Editing an antibody against a HigA family antidote protein

The target is a HigA family addiction module antidote protein from Lactobacillaceae.

Target sequence: MRKIPTTKIGEVLTDEFMKPLGISEDSLATKLNIPTDKVKSILQDNLVITPDLSARLGRLFGVSRNYFLKLQEDIIRRKTTDQL

Starting antibody Fv, with heavy (H:) and light (L:) chains each numbered sequentially: VH: EVQLVESGPALVKPTQTLTLTCSFSGFSLSTSGVQVSWIRQPPGKALEWLALIYIGRRKTYITYSSSLKTRLTISKDTSKSQVVLTMTNMDPVDTATYYCARPDPKNFSSEQAFDLWGRGTLVTVSS VL: QPVLTQPPSASGTPGQRVTISCSGSSSIIGDNPVSWYQQVPGTAPKLLIYGNNKRPSGVPDRFSGSKSATSASLAISGLQSEDEADYYCAAKKGILTQERVFGGGTKLTVL

Here is the predicted structure of the unmutated complex.
Amino acid sequence: MRKIPTTKIGEVLTDEFMKPLGISEDSLATKLNIPTDKVKSILQDNLVITPDLSARLGRLFGVSRNYFLKLQEDIIRRKTTDQL
Amino acid sequence: EVQLVESGPALVKPTQTLTLTCSFSGFSLSTSGVQVSWIRQPPGKALEWLALIYIGRRKTYITYSSSLKTRLTISKDTSKSQVVLTMTNMDPVDTATYYCARPDPKNFSSEQAFDLWGRGTLVTVSS
Amino acid sequence: QPVLTQPPSASGTPGQRVTISCSGSSSIIGDNPVSWYQQVPGTAPKLLIYGNNKRPSGVPDRFSGSKSATSASLAISGLQSEDEADYYCAAKKGILTQERVFGGGTKLTVL
Repeated sequence: MRKIPTTKIGEVLTDEFMKPLGISEDSLATKLNIPTDKVKSILQDNLVITPDLSARLGRLFGVSRNYFLKLQEDIIRRKTTDQL
Repeated sequence: EVQLVESGPALVKPTQTLTLTCSFSGFSLSTSGVQVSWIRQPPGKALEWLALIYIGRRKTYITYSSSLKTRLTISKDTSKSQVVLTMTNMDPVDTATYYCARPDPKNFSSEQAFDLWGRGTLVTVSS
Repeated sequence: QPVLTQPPSASGTPGQRVTISCSGSSSIIGDNPVSWYQQVPGTAPKLLIYGNNKRPSGVPDRFSGSKSATSASLAISGLQSEDEADYYCAAKKGILTQERVFGGGTKLTVL
């Protein structure tokens, strides 16, 4: 069975959305209508994804409104399982 | 250090397909995060962006100039550390210096601007 | 149609401050970082400003950049004869595309 690497929200957002589309932190902040410092916190995995933020990201990137929220929940579930 | 070198024919006849190669040294295309653009400049005229290839962790992404999309194909050759551009149906108005360019991987705050440029290669399309 | 518009020429004398403008739509200039390139005739372009107002290593601080929702500006203070060159702005054509557009270029003459 292939081992699934530990995934972080900031890593997914950076490597699968922002870099392929050439989106800067400032551009993302403007489109999400939040301060750039909040974007930096999201990318560093220092901010909890709320349902509203997940919906905004989904609208922007053309994925479901729950995509990032579900990803966050899956990451939390994996950490709980690893703790036994 | 990191260098980009364009190569291809100096002279092309109208209607022929142009093939240009951007060769790299100092890094590998097998590493994710590599981005390369092609940009041209007709003599005495402005820079014109043509195409971009981004080699992501899982997928390669390609974007073309919307006005030239039907004539352009960009691809990579990882084994040769090369990016290749083809442009079909060449016309004398396509006479230009062709550049490849990319963000410098050592400058994380470049925000994907074109920090590294090749010297360019002049392609003349005979009339 | 969203095009980056620059004045075709600019001039100044040594020691003066010169600005070069780059106008475009809010969906281009407002939404995306602007970069500036210097091109000495017969050479490849050189990155001068990225991220609206940041300088790469080796670019003197007399070069500066700024922008508003529909305009970007390159300022050159303490103008020197070697600053005589063509200058181009560039940006993405929208937030969800990697497509770039260059301005038409500005020929700077140092008198």

All structures and effects described here are model predictions, untested by experiment.

What happens when H:Tyr61 to Phe in CDR-H2 is combined with L:Lys92 to Tyr in CDR-L3? Computed binding goes down sharply. In the parent, meaning the best design so far, H:Tyr61 rests on target Pro20 and L:Lys92 hydrogen-bonds to the backbone of target Leu21 and Gly22. The mutant cannot be placed reliably on the target. Losing the lysine's hydrogen bonds is a plausible cause, but either edit could be responsible.

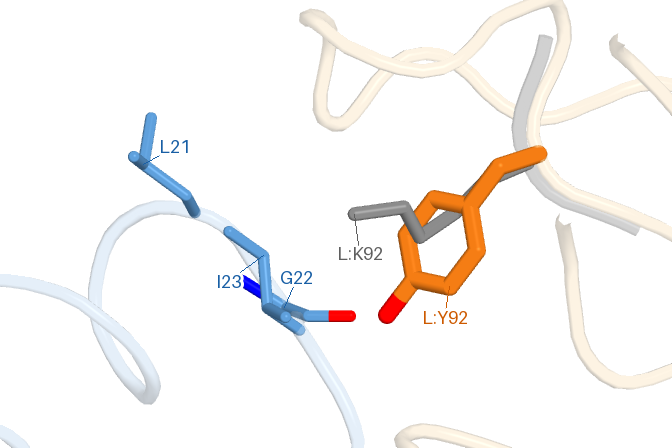
L:Lys92 to Tyr on the parent's pose, with the old side chain gray, the new one orange and target Leu21, Gly22 and Ile23 blue. These views use one predicted model apiece and draw its polar contacts as dashes; the text goes by what most predictions agree on, which may be fewer bonds.

What does H:Tyr54 to Phe do in CDR-H2? Predicted binding stays about the same, and the parent is kept. Both rings lie against target Lys19 and Pro20, so the hydroxyl seems dispensable in this parent. Elsewhere, L:Leu96 gains a contact with target Phe61.

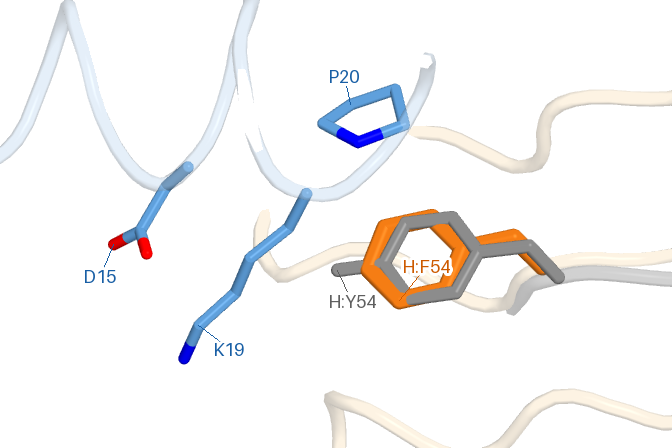
H:Tyr54 to Phe beside target Asp15, Lys19 and Pro20.

How does H:Arg58 to Lys in CDR-H2 fare alongside L:Lys92 to Leu? The pair is computed to be strongly unfavorable. The parent's H:Arg58 forms a salt bridge with target Glu16, while the mutant has no dependable bound model. Lysine keeps the charge such a bridge needs, whereas a leucine side chain cannot donate hydrogen bonds. That casts suspicion on the light-chain edit without isolating it.

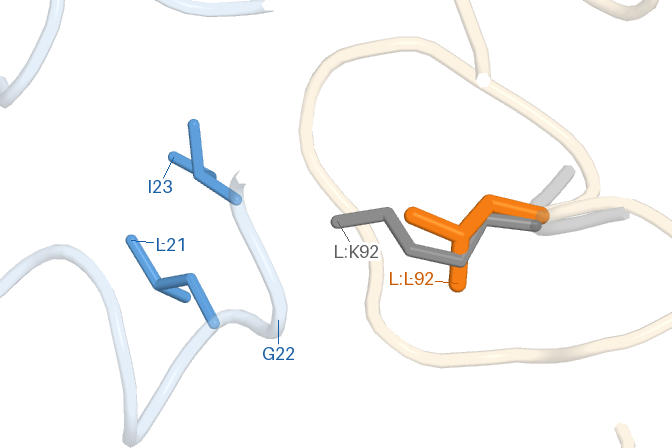
L:Lys92 to Leu on the parent's pose, with target Leu21, Gly22 and Ile23.

What about H:Glu111 to Tyr in CDR-H3 with L:Asp31 to Leu in CDR-L1? This mutant is expected to be a stronger binder and becomes the parent. L:Leu31 keeps the backbone hydrogen bond to target Ser27 and trades a salt bridge with target Lys31 for packing against target Thr30. Neither residue at H:111 makes a steady contact here. Exposed salt bridges often contribute little, so nonpolar packing may be the better bargain, though the gain belongs to the two edits together.

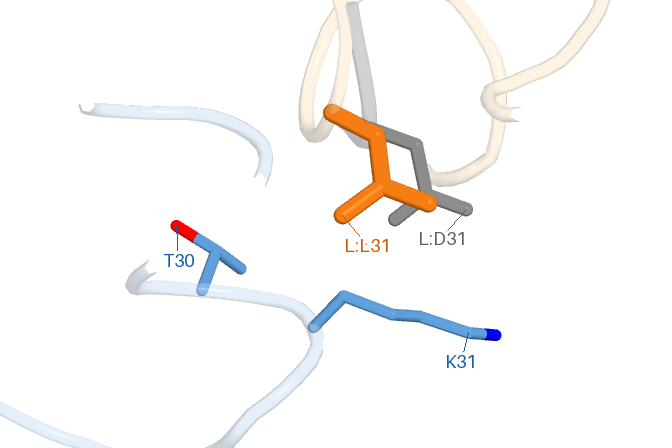
L:Asp31 to Leu next to target Thr30 and Lys31.

What follows from H:Tyr54 to Ile together with H:Phe108 to Glu in CDR-H3? These edits are predicted to weaken binding greatly. In the parent both rings touch target Lys19, and H:Tyr54 also meets target Pro20. Glutamate might in principle pair with that lysine, but no convincing complex emerges. The loss of one or both broad aromatic surfaces may be the reason.

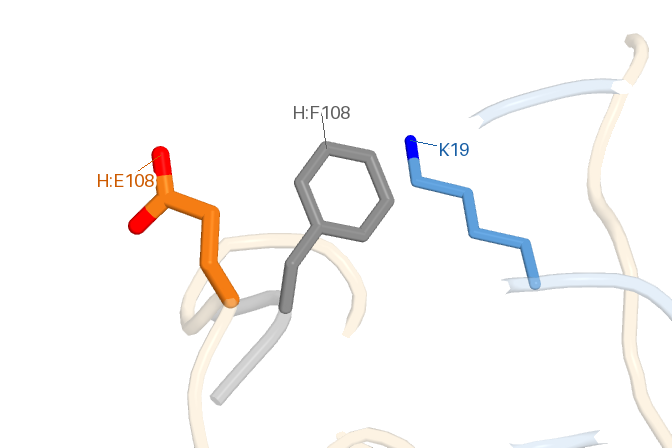
H:Phe108 to Glu on the parent's pose, near target Lys19.

Does H:Ser109 to Asp in CDR-H3 make a difference? Computed binding goes up, and the edit is carried forward. Serine has no steady contact, and aspartate only grazes target Ser24. Its neighbor H:Phe108, however, gains packing against target Thr14 and Leu43. The benefit may therefore be indirect, with the loop seating that ring better.

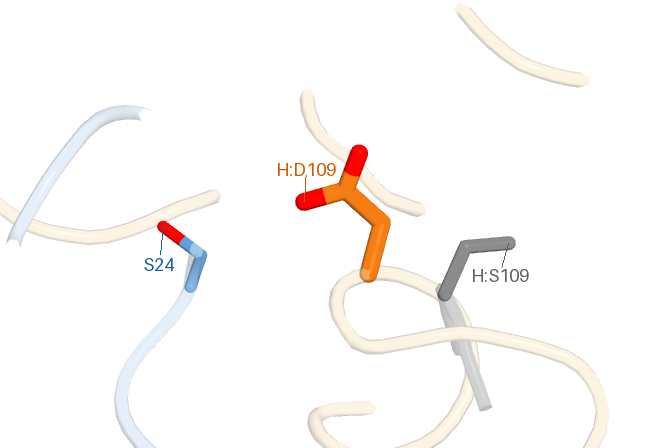
H:Ser109 to Asp near target Ser24.

What does H:Tyr54 to Phe do in the present parent? This time it is computed to be highly unfavorable. Tyrosine still lies against target Lys19 and Pro20, but the phenylalanine mutant finds no trustworthy placement. The contacts do not explain the difference from the earlier result. An edit tolerated in one parent needs checking again in another.

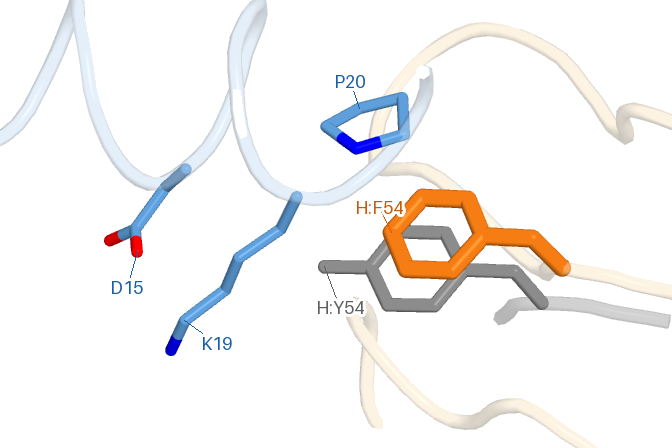
H:Tyr54 to Phe with target Asp15, Lys19 and Pro20.

How do L:Asn32 to Ala in CDR-L1 and L:Ile95 to Gln in CDR-L3 work together? The mutant is expected to be a much weaker binder, and its position on the target is uncertain. In the parent, L:Asn32 only brushes target Ser27, while L:Ile95 nestles against target Ile23, Ser27 and Lys31. Putting a polar amide in that packing role seems the likelier problem, although the edits are not separated.

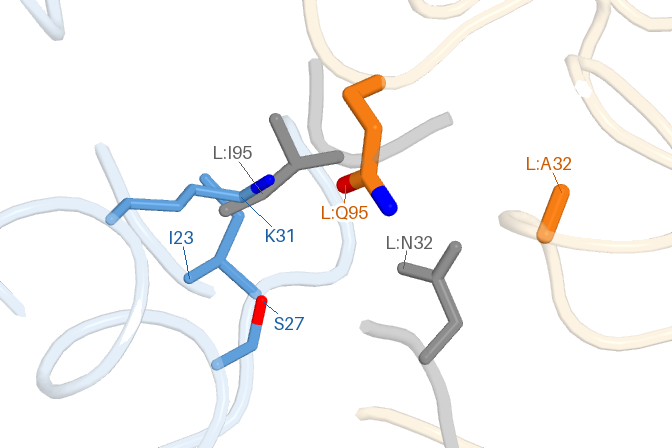
L:Ile95 to Gln and L:Asn32 to Ala, with target Ile23, Ser27 and Lys31.

What is the effect of H:Pro105 to Met in CDR-H3? It is predicted to strengthen binding, and the mutant becomes the parent. Proline makes no lasting contact with the target, whereas methionine reaches target Lys19. Its long, flexible side chain probably suits the hydrocarbon stem of the lysine, and removing proline may also let the loop adjust.

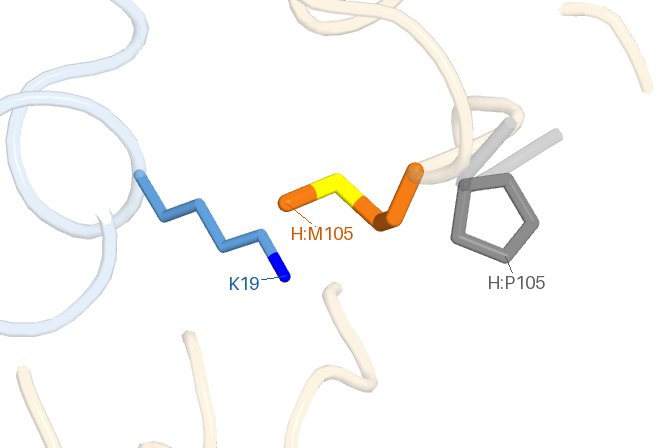
H:Pro105 to Met beside target Lys19.

Where does H:Gln112 to Lys in CDR-H3 lead? Computed binding goes down steeply. Glutamine both touches target Gly22 and hydrogen-bonds to its backbone. Lysine lies against target Gly22 and Ser24 but lacks that bond, and L:Leu96 loses contact with target Phe61. A new hydrogen bond from H:Tyr111 to the backbone of target Lys19 apparently fails to make up for these losses.

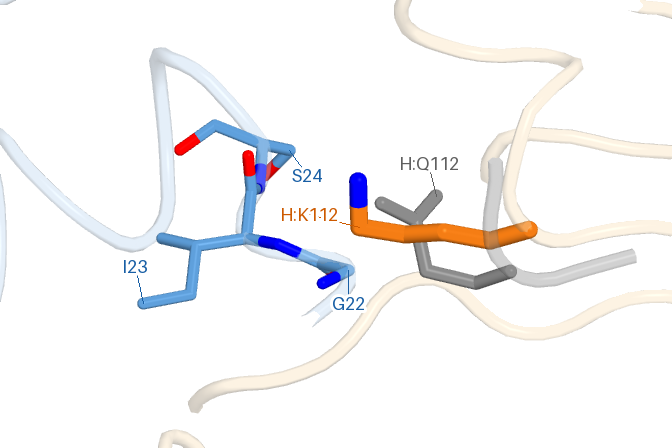
H:Gln112 to Lys with target Gly22, Ile23 and Ser24.

How does H:Asp109 to His compare with the parent? The edit is computed to be unfavorable, so aspartate stays. A glancing contact with target Ser24 gives way to an equally faint one with target Glu25, which explains little. Since aspartate outperforms both serine and histidine, it may favor a useful loop shape.

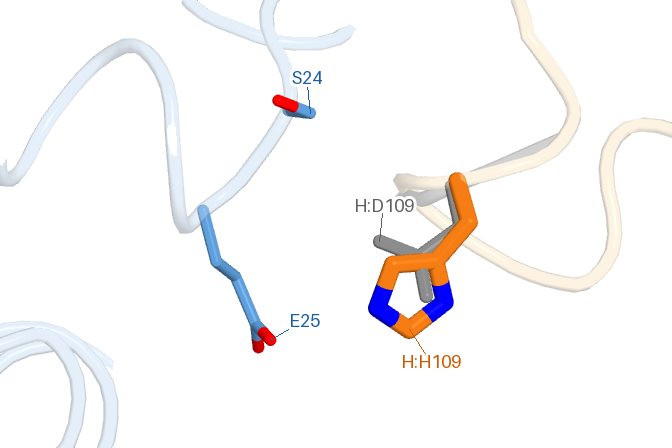
H:Asp109 to His near target Ser24 and Glu25.

What does L:Lys92 to Leu do on its own? It is predicted to weaken binding severely. The parent's lysine hydrogen-bonds to the backbone of target Leu21 and rests against target Gly22, while leucine yields no reliable complex. These target residues lie where a helix ends, and backbone carbonyls exposed at such a spot suit a positively charged donor. That could explain why every mutant lacking this lysine fares poorly.

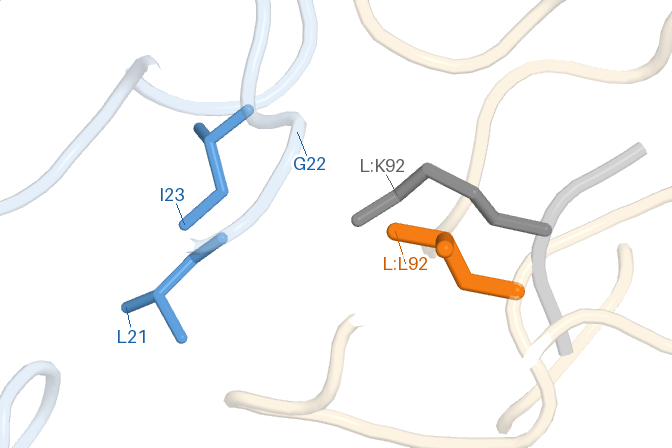
L:Lys92 to Leu on the parent's pose, beside target Leu21, Gly22 and Ile23.

What comes of pairing H:Arg57 to Lys with H:Arg58 to Leu in CDR-H2? Computed binding is essentially unchanged, and the parent keeps both arginines. H:Lys57 preserves the salt bridges to target Glu11 and Asp15. H:Leu58 gives up the bridge to target Glu16 but packs against that residue. Unless the edits offset each other, either positive side chain serves at H:57, and charge is optional at H:58.

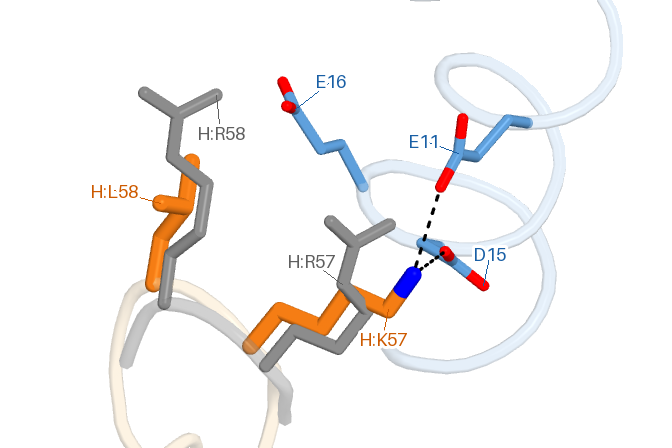
H:Arg57 to Lys and H:Arg58 to Leu, with target Glu11, Asp15 and Glu16.

How does the design respond to L:Thr97 to Trp in CDR-L3? A far weaker binder is expected. Threonine only skims target Leu21, and the mutant has no credible bound arrangement, so contacts offer little explanation. The bulky ring may disturb the loop that carries L:Lys92, L:Ile95 and L:Gln98.

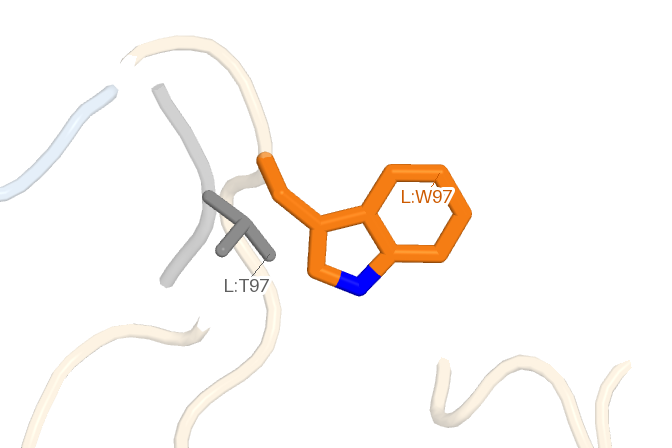
A close view of L:Thr97 to Trp.

What changes with H:Phe108 to Leu? Predicted binding holds roughly level, and phenylalanine is retained. The ring contacts target Thr14, Met18, Ser24, Glu25 and Leu43, while leucine meets target Met18 and Lys19. H:Asp109 gains a hydrogen bond to the backbone of target Glu25, and H:Gln112 now touches target Ser24. Meanwhile L:Pro33 parts from target Ser24, and L:Leu96 from target Phe61. These gains and losses appear to cancel.

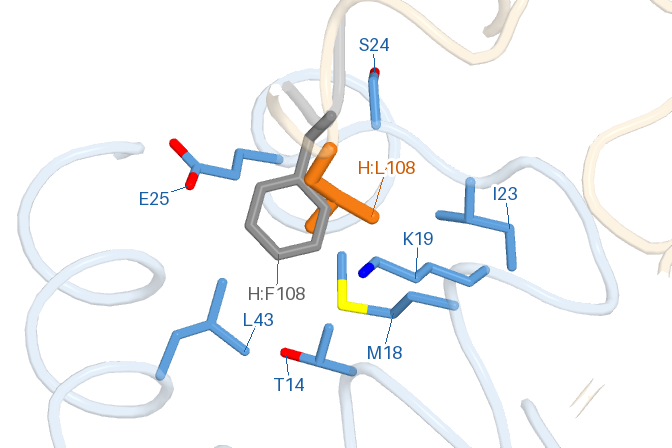
H:Phe108 to Leu among target Thr14, Met18, Lys19, Ser24, Glu25 and Leu43.

The best design overall carries H:Pro105 to Met, H:Ser109 to Asp, H:Glu111 to Tyr and L:Asp31 to Leu. Its interface is modelled with confidence, and it is predicted to bind much more strongly than the starting antibody.

Final sequence: VH: EVQLVESGPALVKPTQTLTLTCSFSGFSLSTSGVQVSWIRQPPGKALEWLALIYIGRRKTYITYSSSLKTRLTISKDTSKSQVVLTMTNMDPVDTATYYCARPDMKNFDSYQAFDLWGRGTLVTVSS VL: QPVLTQPPSASGTPGQRVTISCSGSSSIIGLNPVSWYQQVPGTAPKLLIYGNNKRPSGVPDRFSGSKSATSASLAISGLQSEDEADYYCAAKKGILTQERVFGGGTKLTVL

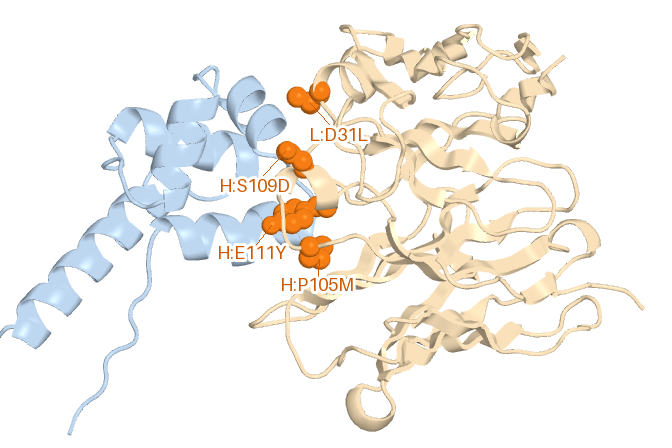
The final complex, with the target pale blue, the binder pale orange and side chains that differ from the start as orange spheres.

The predictions favor a binder that hydrogen-bonds to the target backbone from Lys19 to Gly22, here through L:Lys92, H:Gln112 and the unvaried L:Gln98. Around these they favor aromatic or aliphatic packing: H:Tyr54, H:Tyr61, H:Met105 and H:Tyr111 around target Lys19 and Pro20, Phe or Leu at H:108 by target Met18, and L:Ile95 and L:Leu31 along the stretch from target Ile23 to Lys31. A positive residue at H:57 complements target Glu11 and Asp15, and aspartate is preferred at H:109, probably for indirect reasons.

They argue against replacing L:Lys92, putting lysine at H:112 or crowding L:97 with tryptophan, and tyrosine is the safer choice at H:54. Polar replacements at H:108 and L:95 also look risky, though each is seen only alongside another edit.